The target is an AAA family ATPase from Campylobacter helveticus, possibly just one domain of it. The site spans helices and strands, with a largely hydrophobic surface bordered by lysine and arginine.

Target sequence: MIFIIGGESHTGKSLLAQNLLRKTSFPYLSLDLIKMGFVKLKNPPFKVDEDEKIANFFAPFLNNFIQSALENQQNYIIEGVYLRPKKLQKWLKNDECKILFFYFFLRRILNKIMR

Starting nanobody: QVQLVESGGGLVQAGGSLRLSCAASGNISDIKFVGWYRQTPGSQRELVATILYIFNDKAGNTNYVDSVKGRFTISGDNAKNTVYLQMSSLKPEDTAVYYCNLLQPGYYTEEVYEYWGQGTQVTVSS

A model of the two together, with the target as the first chain:
């Protein structure tokens, strides 16, 4: 089972990730940490501010990671901002891979609570 | 498509209790935000209590407005797709139409889906 949490949010993704981690004990994979790992290489494949290049790099990386993880019956929570629906369509009908763009959901929740 | 049906409203004397139910049917997500709202004539719907379920967590994450804390309890039974509002120590100012609201994310989309029930009348006599 792979849970993918996309979108831009500092508080919302952390809340979902903490609850999901508590419930599943699945390994947590932060794309921001992986990005910084690549940026700090001697010959990095991209610079820290090349958002489109980073997104294009992560798309095949994530598809291959998910494929390998599912083949080995591994579980993961994957969280980050470089997740694009168009780039992950391969997993659309796979019940073992759930993709959630959590920022918009949390924004709607916050709007209801902060009234 | 989701449908919500509230039940359990009625007439009760002040200090009494009622239990409202919100039964959900259709394509219910395992991640959902359920709220009870109430409305009096001429006013906007106001939030009363909420429960957030992440992967059908039995306990859920609850929140209450100050005016109902200690008197009202929101809970759910995910096996029945039903959320409850236990109302105790009822006051005449709790008189309203009570609505159930469901907010759930889509998978593989940025869309967020919202559904409302038809409401149930609660009347608290002095």
């Amino acid at each position: 089972m792979i849970f993918i949490i996309g979108g831009e949010s500092h508080t919302g993704k952390s809340l979902l990730a903490q609850n999901l981690l508590r419930k599943t004990s699945f390994p947590y994979l932060s794309l921001d940490l992986i990005k910084m790992g690549f940026v700090k290489l001697k010959n990095p494949p991209f610079k820290v501010d090349e958002d489109e290049k980073i997104a294009n790099f992560f798309a095949p990386f994530l598809n291959n990671f998910i494929q390998s993880a599912l083949e080995n019956q591994q579980n993961y929570i994957i969280e980050g901002v470089y997740l694009r629906p168009k780039k992950l369509q391969k997993w659309l009908k796979n019940d073992e891979c759930k993709i959630l763009f959590f920022y918009f959901f949390l924004r709607r929740i916050l709007n209801k609570i902060m009234r | 498509q989701v449908q919500l049906v509230e039940s359990g409203g009625g007439l009760v004397q002040a200090g009494g209790s009622l239990r409202l139910s919100c039964a959900a049917s259709g394509n219910i997500s395992d991640i959902k935000f359920v709220g009870w709202y109430r409305q009096t004539p001429g006013s906007q719907r106001e939030l009363v209590a909420t429960i957030l379920y992440i992967f059908n967590d039995k306990a859920g994450n609850t929140n209450y407005v100050d005016s109902v804390k200690g008197r009202f309890t929101i809970s759910g039974d995910n096996a029945k797709n039903t959320v409850y509002l236990q109302m105790s120590s009822l006051k005449p100012e709790d008189t309203a139409v009570y609505y159930c609201n469901l907010l759930q994310p889509g998978y593989y989309t940025e869309e967020v889906y919202e559904y409302w029930g038809q409401g149930t009348q609660v009347t608290v006599s002095s």

All structures and outcomes here are a model's in silico judgment of the interface, not measurements. Numbering is sequential along each chain and follows no antibody scheme.

At the start, the binder's CDR1 covers target L100, F105 and I109, and CDR2 reaches the helix carrying target L16, N19 and K23. CDR3 runs along the strand around target I99 and across to target R108 and K112. Every change is in the binder, and each mutant is compared with the parent, the best design so far.

With F55Y and Y108L together, computed binding goes down. Binder F55 in CDR2 rests against target F3 and L20, where an added hydroxyl may be unwelcome. Binder Y108 in CDR3 hydrogen-bonds to the backbone of target W91 and C97, which a leucine side chain cannot do. The mutant has no reliable pose, so either change could be responsible.

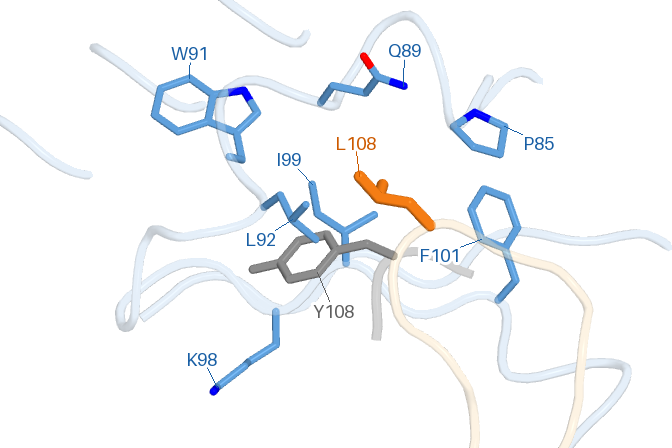
Y108L near target W91, L92 and I99, with the old side chain gray, the new one orange and target residues blue. Here and below, any dashes link polar atoms that lie close in one sampled model; a bond that most other predictions lack is treated as absent in the text.

F33L with Y107F is expected to hurt. In the parent, CDR1's F33 spreads over target F105, I109, K112 and I113, while CDR3's Y107 leans on target K98. Leucine may cover that helix less fully than a ring, but the model cannot place this mutant confidently.

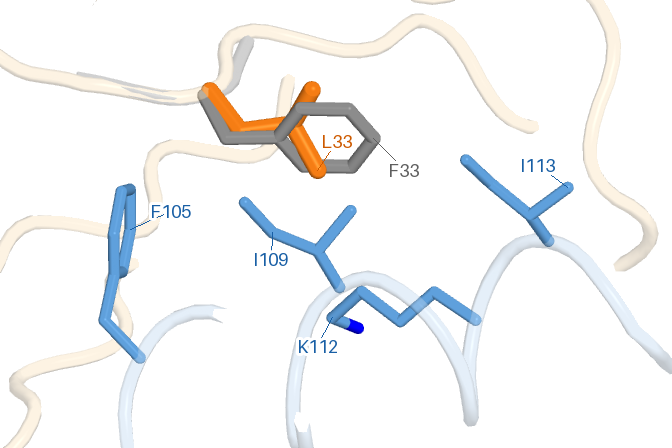
F33L laid onto the parent's pose, beside target F105, I109, K112 and I113.

Combining F55P, Y107I and Y108F decreases predicted affinity. Proline removes a CDR2 ring and constrains the backbone, isoleucine replaces the ring beside target K98, and phenylalanine lacks the hydroxyl that binder Y108 offers the target backbone. Each is a plausible cost, though the new contacts are uncertain.

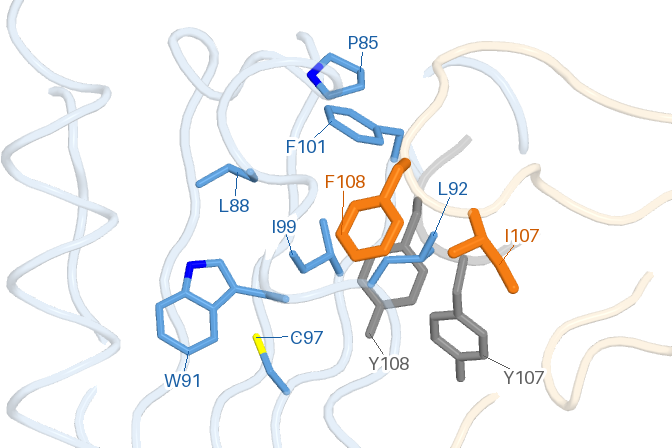
Y108F and Y107I, with target W91, L92, C97 and I99.

The K32F, L103W and Y107E mutant is far less likely to bind, by the model. Binder K32 in CDR1 only grazes target F105, whereas CDR3's L103 sits among target F105, R108, I109 and K112. Tryptophan may be too bulky there. Glutamate at binder 107 could in principle pair with target K98, but no dependable structure emerges to show it.

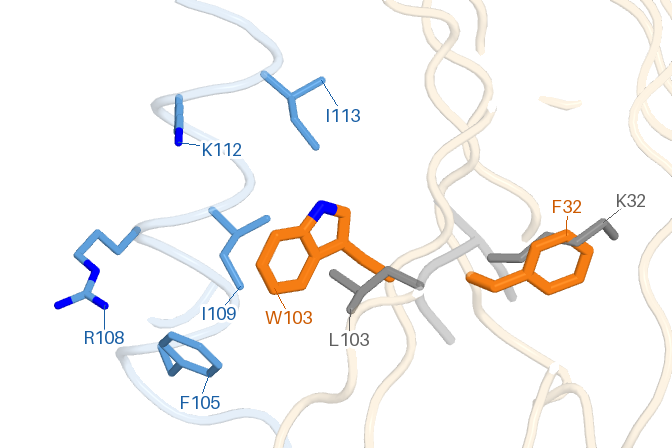
L103W and K32F, with target F105, R108, I109 and K112.

L103D with Y108N increases predicted affinity. Binder D103 trades leucine's hydrophobic contacts with target F105 and I109 for salt bridges to target R108 and K112, a sensible match for two positive neighbors on a helix. Binder N108 hydrogen-bonds to the backbone of target L92, C97 and I99 and keeps the main-chain pairing with I99, so its compact amide seems to suit the strand edge.

Elsewhere, binder N101 replaces framework Y37 as a hydrogen-bond partner of target K112, and binder L52 and E110 pick up target I109 and P85, respectively. Neither change can be credited alone, and both go into the new parent.

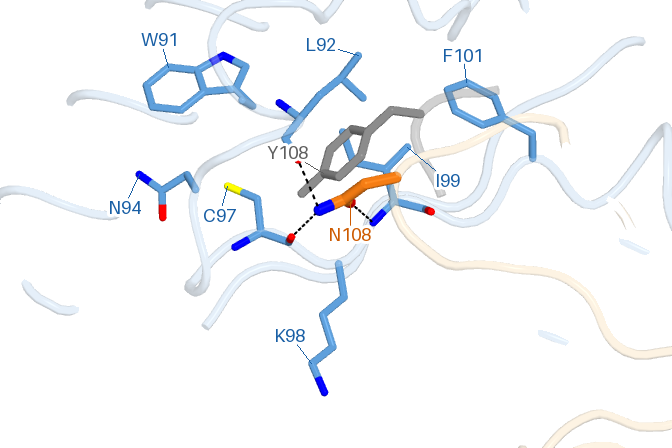
Y108N among target W91, L92, C97 and I99.

Introducing S29F, D103L and N108Y sends computed binding sharply down. Two of these undo the previous step, removing the acid and amide from CDR3, which probably explains part of the drop. Binder S29 in CDR1 has no consistent target contact, and without a trustworthy pose the effect of phenylalanine there is unknown.

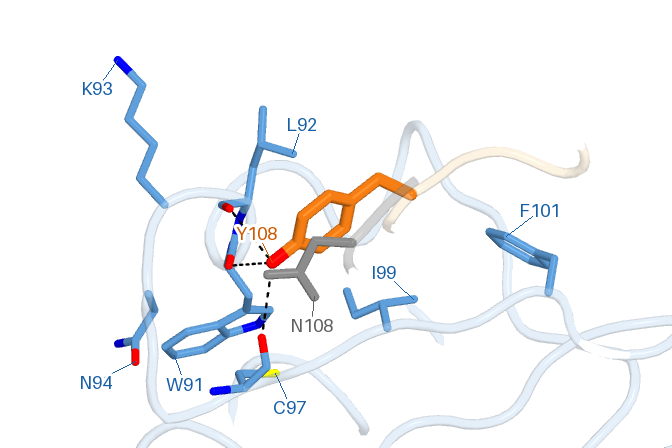
N108Y with target W91, L92, C97 and I99.

The I54L, Y107F and E110T mutant is expected to be a stronger binder. In CDR2, L54 keeps the backbone hydrogen bond to target N19 and shifts its packing from target L16 and N19 to F102. Binder F107 adds target F3 and I99 to the tyrosine's contacts with K98 and L100, suggesting that a less polar ring fits this patch. Binder T110 retains target P85, F101 and F104 while removing a charge from those nonpolar surroundings. All three are carried forward, with their separate contributions unresolved.

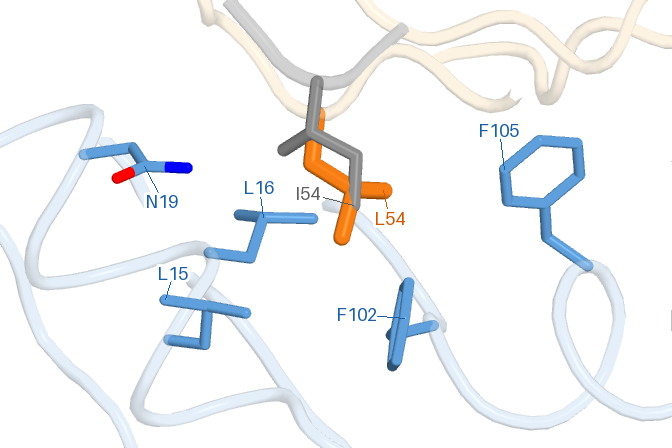
I54L with target L16, N19 and F102.

F33G, L54F and D103E are together expected to hurt badly. Glycine at binder 33 leaves only faint contact with target F105 and I109, where the ring covered a broad stretch of helix. Binder F54 lies against target L15, L16 and F102, and binder E103 preserves the salt bridges to target R108 and K112. That makes the missing ring my main suspect, although it is not tested alone.

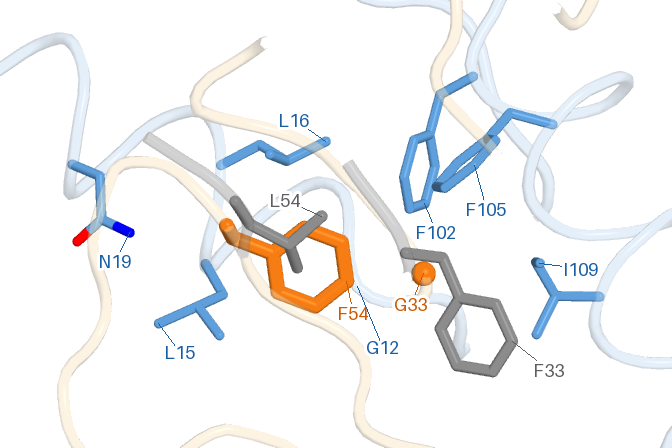
L54F and F33G, with target L15, L16, F102, F105 and I109.

On its own, P105L lowers computed binding. This CDR3 position keeps target L100 and F105 and adds F102, while binder F55 gains target L100. However, the parent's salt bridge from binder D30 to target K23 disappears. Proline may hold the loop in a shape that matters more than the extra hydrophobic contact.

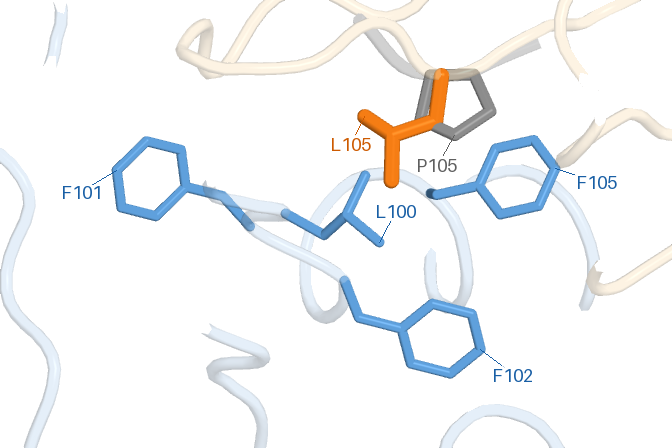
P105L beside target L100, F102 and F105.

With T109N, predicted affinity decreases steeply. Binder T109 in CDR3 only brushes target I99 and F101, and the mutant has no well-defined placement, so contacts do not explain the result. Possibly the beta-branched threonine helps keep this segment extended alongside the target strand.

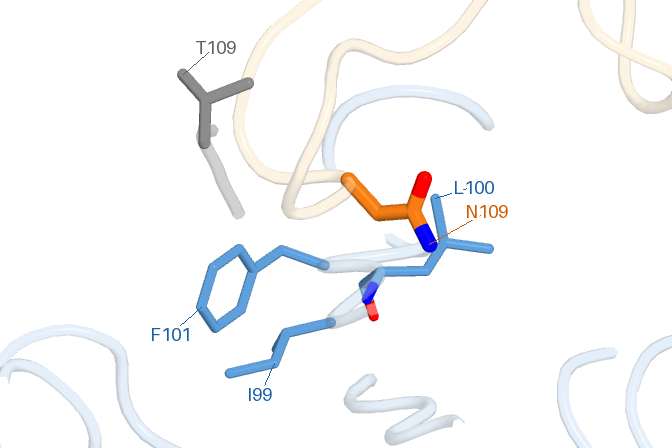
T109N laid onto the parent's pose, near target I99, L100 and F101.

Pairing I31V with T110N leaves computed binding about the same. Binder V31 in CDR1 loses target L100 but retains L16 and F105, and binder N110 keeps only target F104, giving up P85 and F101. These positions appear to have some slack, but the parent stays as it is.

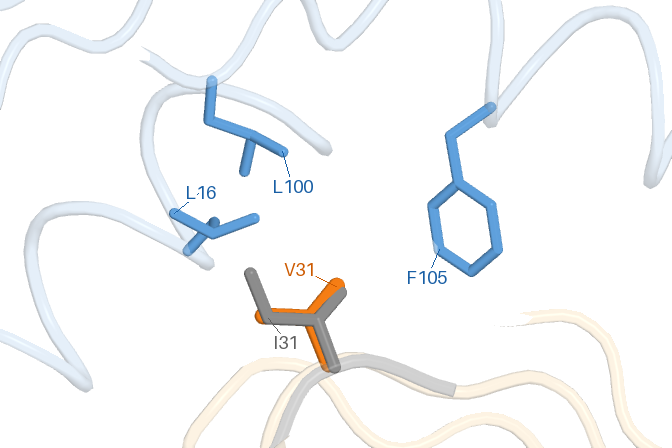
I31V with target L16, L100 and F105.

N101A plus E114A gives what is expected to be a much weaker binder. Both CDR3 residues engage target K112 in the parent, N101 through a hydrogen bond and E114 through a salt bridge. Alanine's methyl group can supply neither. The mutant's pose is uncertain, but stripping partners from that lysine is a likely cause.

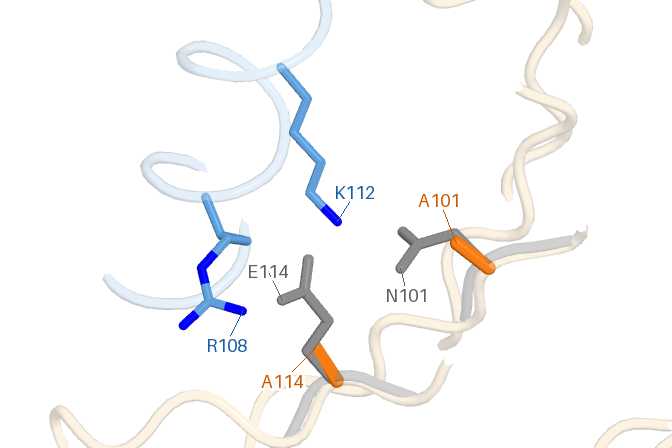
E114A and N101A laid onto the parent's pose, with target R108 and K112.

With L52I alone, computed binding goes up. This CDR2 residue keeps target I109 and loses F105, and binder D103 gives up packing against target R108 while retaining its salt bridges. Those contacts do not account for the gain; perhaps beta branching suits the local backbone. This mutant becomes the parent.

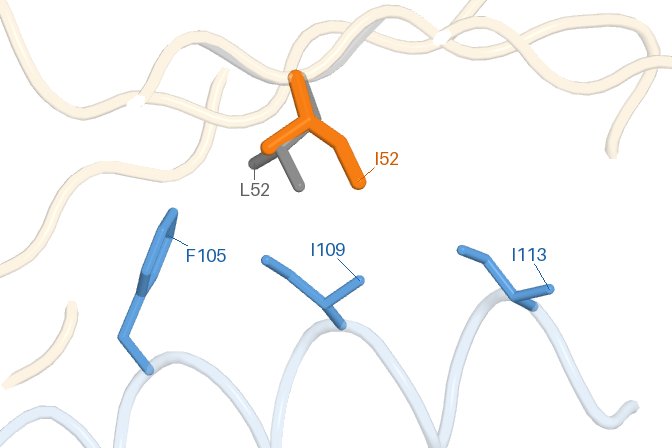
L52I near target F105, I109 and I113.

L54M, D57G and N108G make the nanobody much less likely to bind, by the model. In the parent, binder L54 touches target L16, binder D57 pairs with target K23, and binder N108 bonds to the backbone of target L92, C97 and I99. The glycines remove both polar side chains and may loosen CDR2 and CDR3, though no reliable pose shows which change matters most.

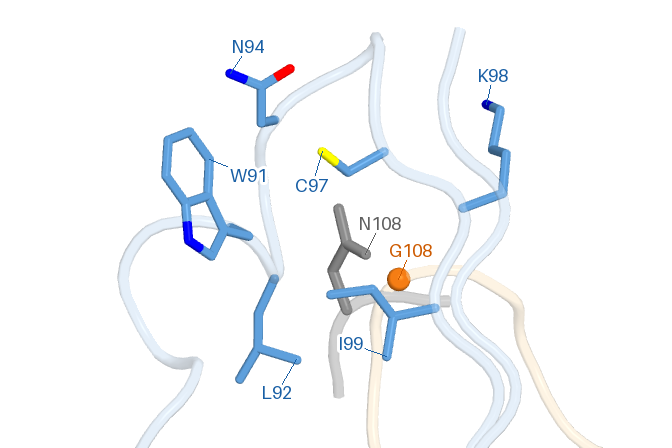
N108G with target L92, C97 and I99.

For D103N with F107H, predicted affinity falls a long way. Asparagine has roughly the shape of binder D103 but lacks the charge that pairs with target R108 and K112. Histidine brings a smaller, more polar ring to the patch of target F3, K98 and L100. Either could be costly, and the model settles on no clear arrangement.

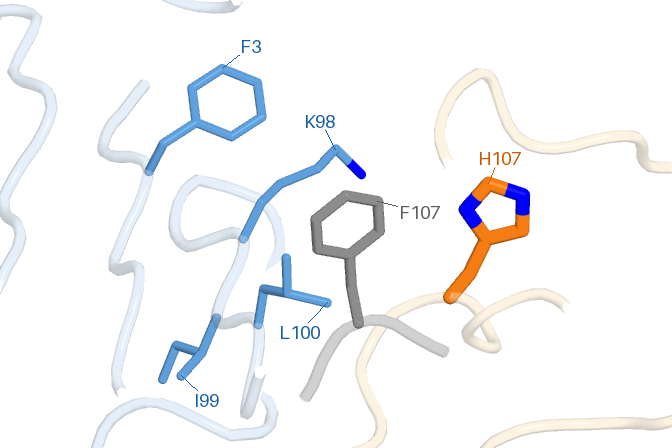
F107H laid onto the parent's pose, beside target F3, K98 and L100.

F55V with N108D is expected to hurt severely. Binder F55 now covers target L16, N19 and L20, probably too wide a span for valine. Aspartate at binder 108 lacks the amide that can donate hydrogen bonds to target backbone carbonyls. Both explanations rest on the parent's contacts, since the mutant's are uncertain.

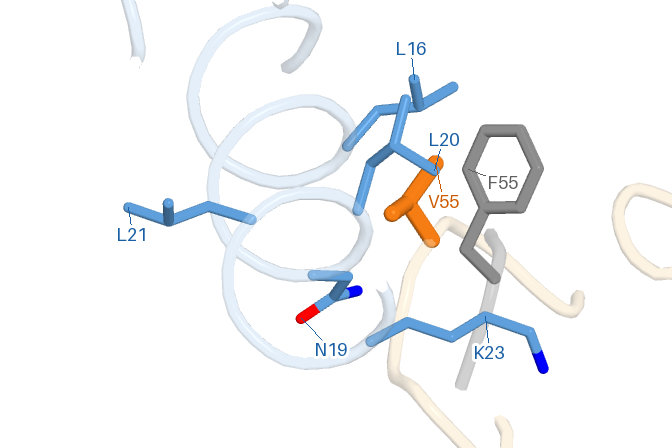
F55V laid onto the parent's pose, with target L16, N19 and L20.

The best design overall carries L52I, I54L, L103D, Y107F, Y108N and E110T. It is expected to be a far stronger binder than the starting nanobody, and its interface is predicted with confidence.

Final sequence: QVQLVESGGGLVQAGGSLRLSCAASGNISDIKFVGWYRQTPGSQRELVATIIYLFNDKAGNTNYVDSVKGRFTISGDNAKNTVYLQMSSLKPEDTAVYYCNLDQPGFNTTEVYEYWGQGTQVTVSS

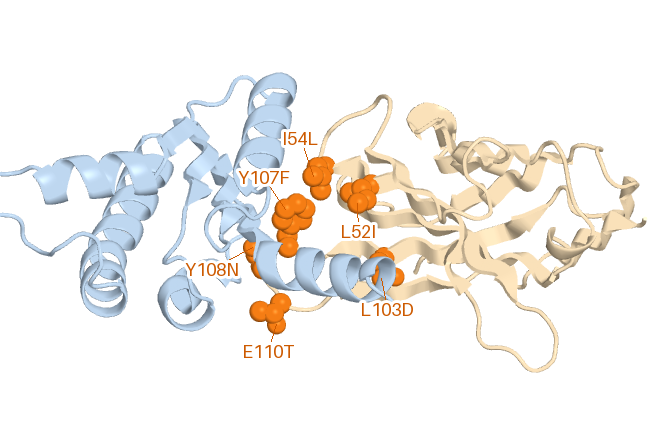
The whole final complex, with the target pale blue, the binder pale orange and side chains that differ from the start as orange spheres.

Against this target, the predictions favor acidic and polar partners for the basic border. Binder D103 pairs with target R108 and K112, binder N101 and E114 also hold that lysine, and binder D30 and D57 meet target K23. Over the hydrophobic surface they favor phenylalanine at binder 33, 55 and 107, supported by aliphatic side chains at 31, 52, 54 and 112, with isoleucine preferred to leucine at 52. Along the target strand, they favor binder P105, a hydrogen-bond donor at 108, best represented by asparagine, and T109.

The modelled results argue against shrinking those rings, neutralizing the acids or putting glycine at contact positions, although that evidence comes from combined changes. Single changes warn more directly against P105L and T109N: added contact need not raise predicted affinity, and a residue with little contact may still matter. The combined I31V and T110N changes are tolerated, making those binder positions reasonable places for modest variation.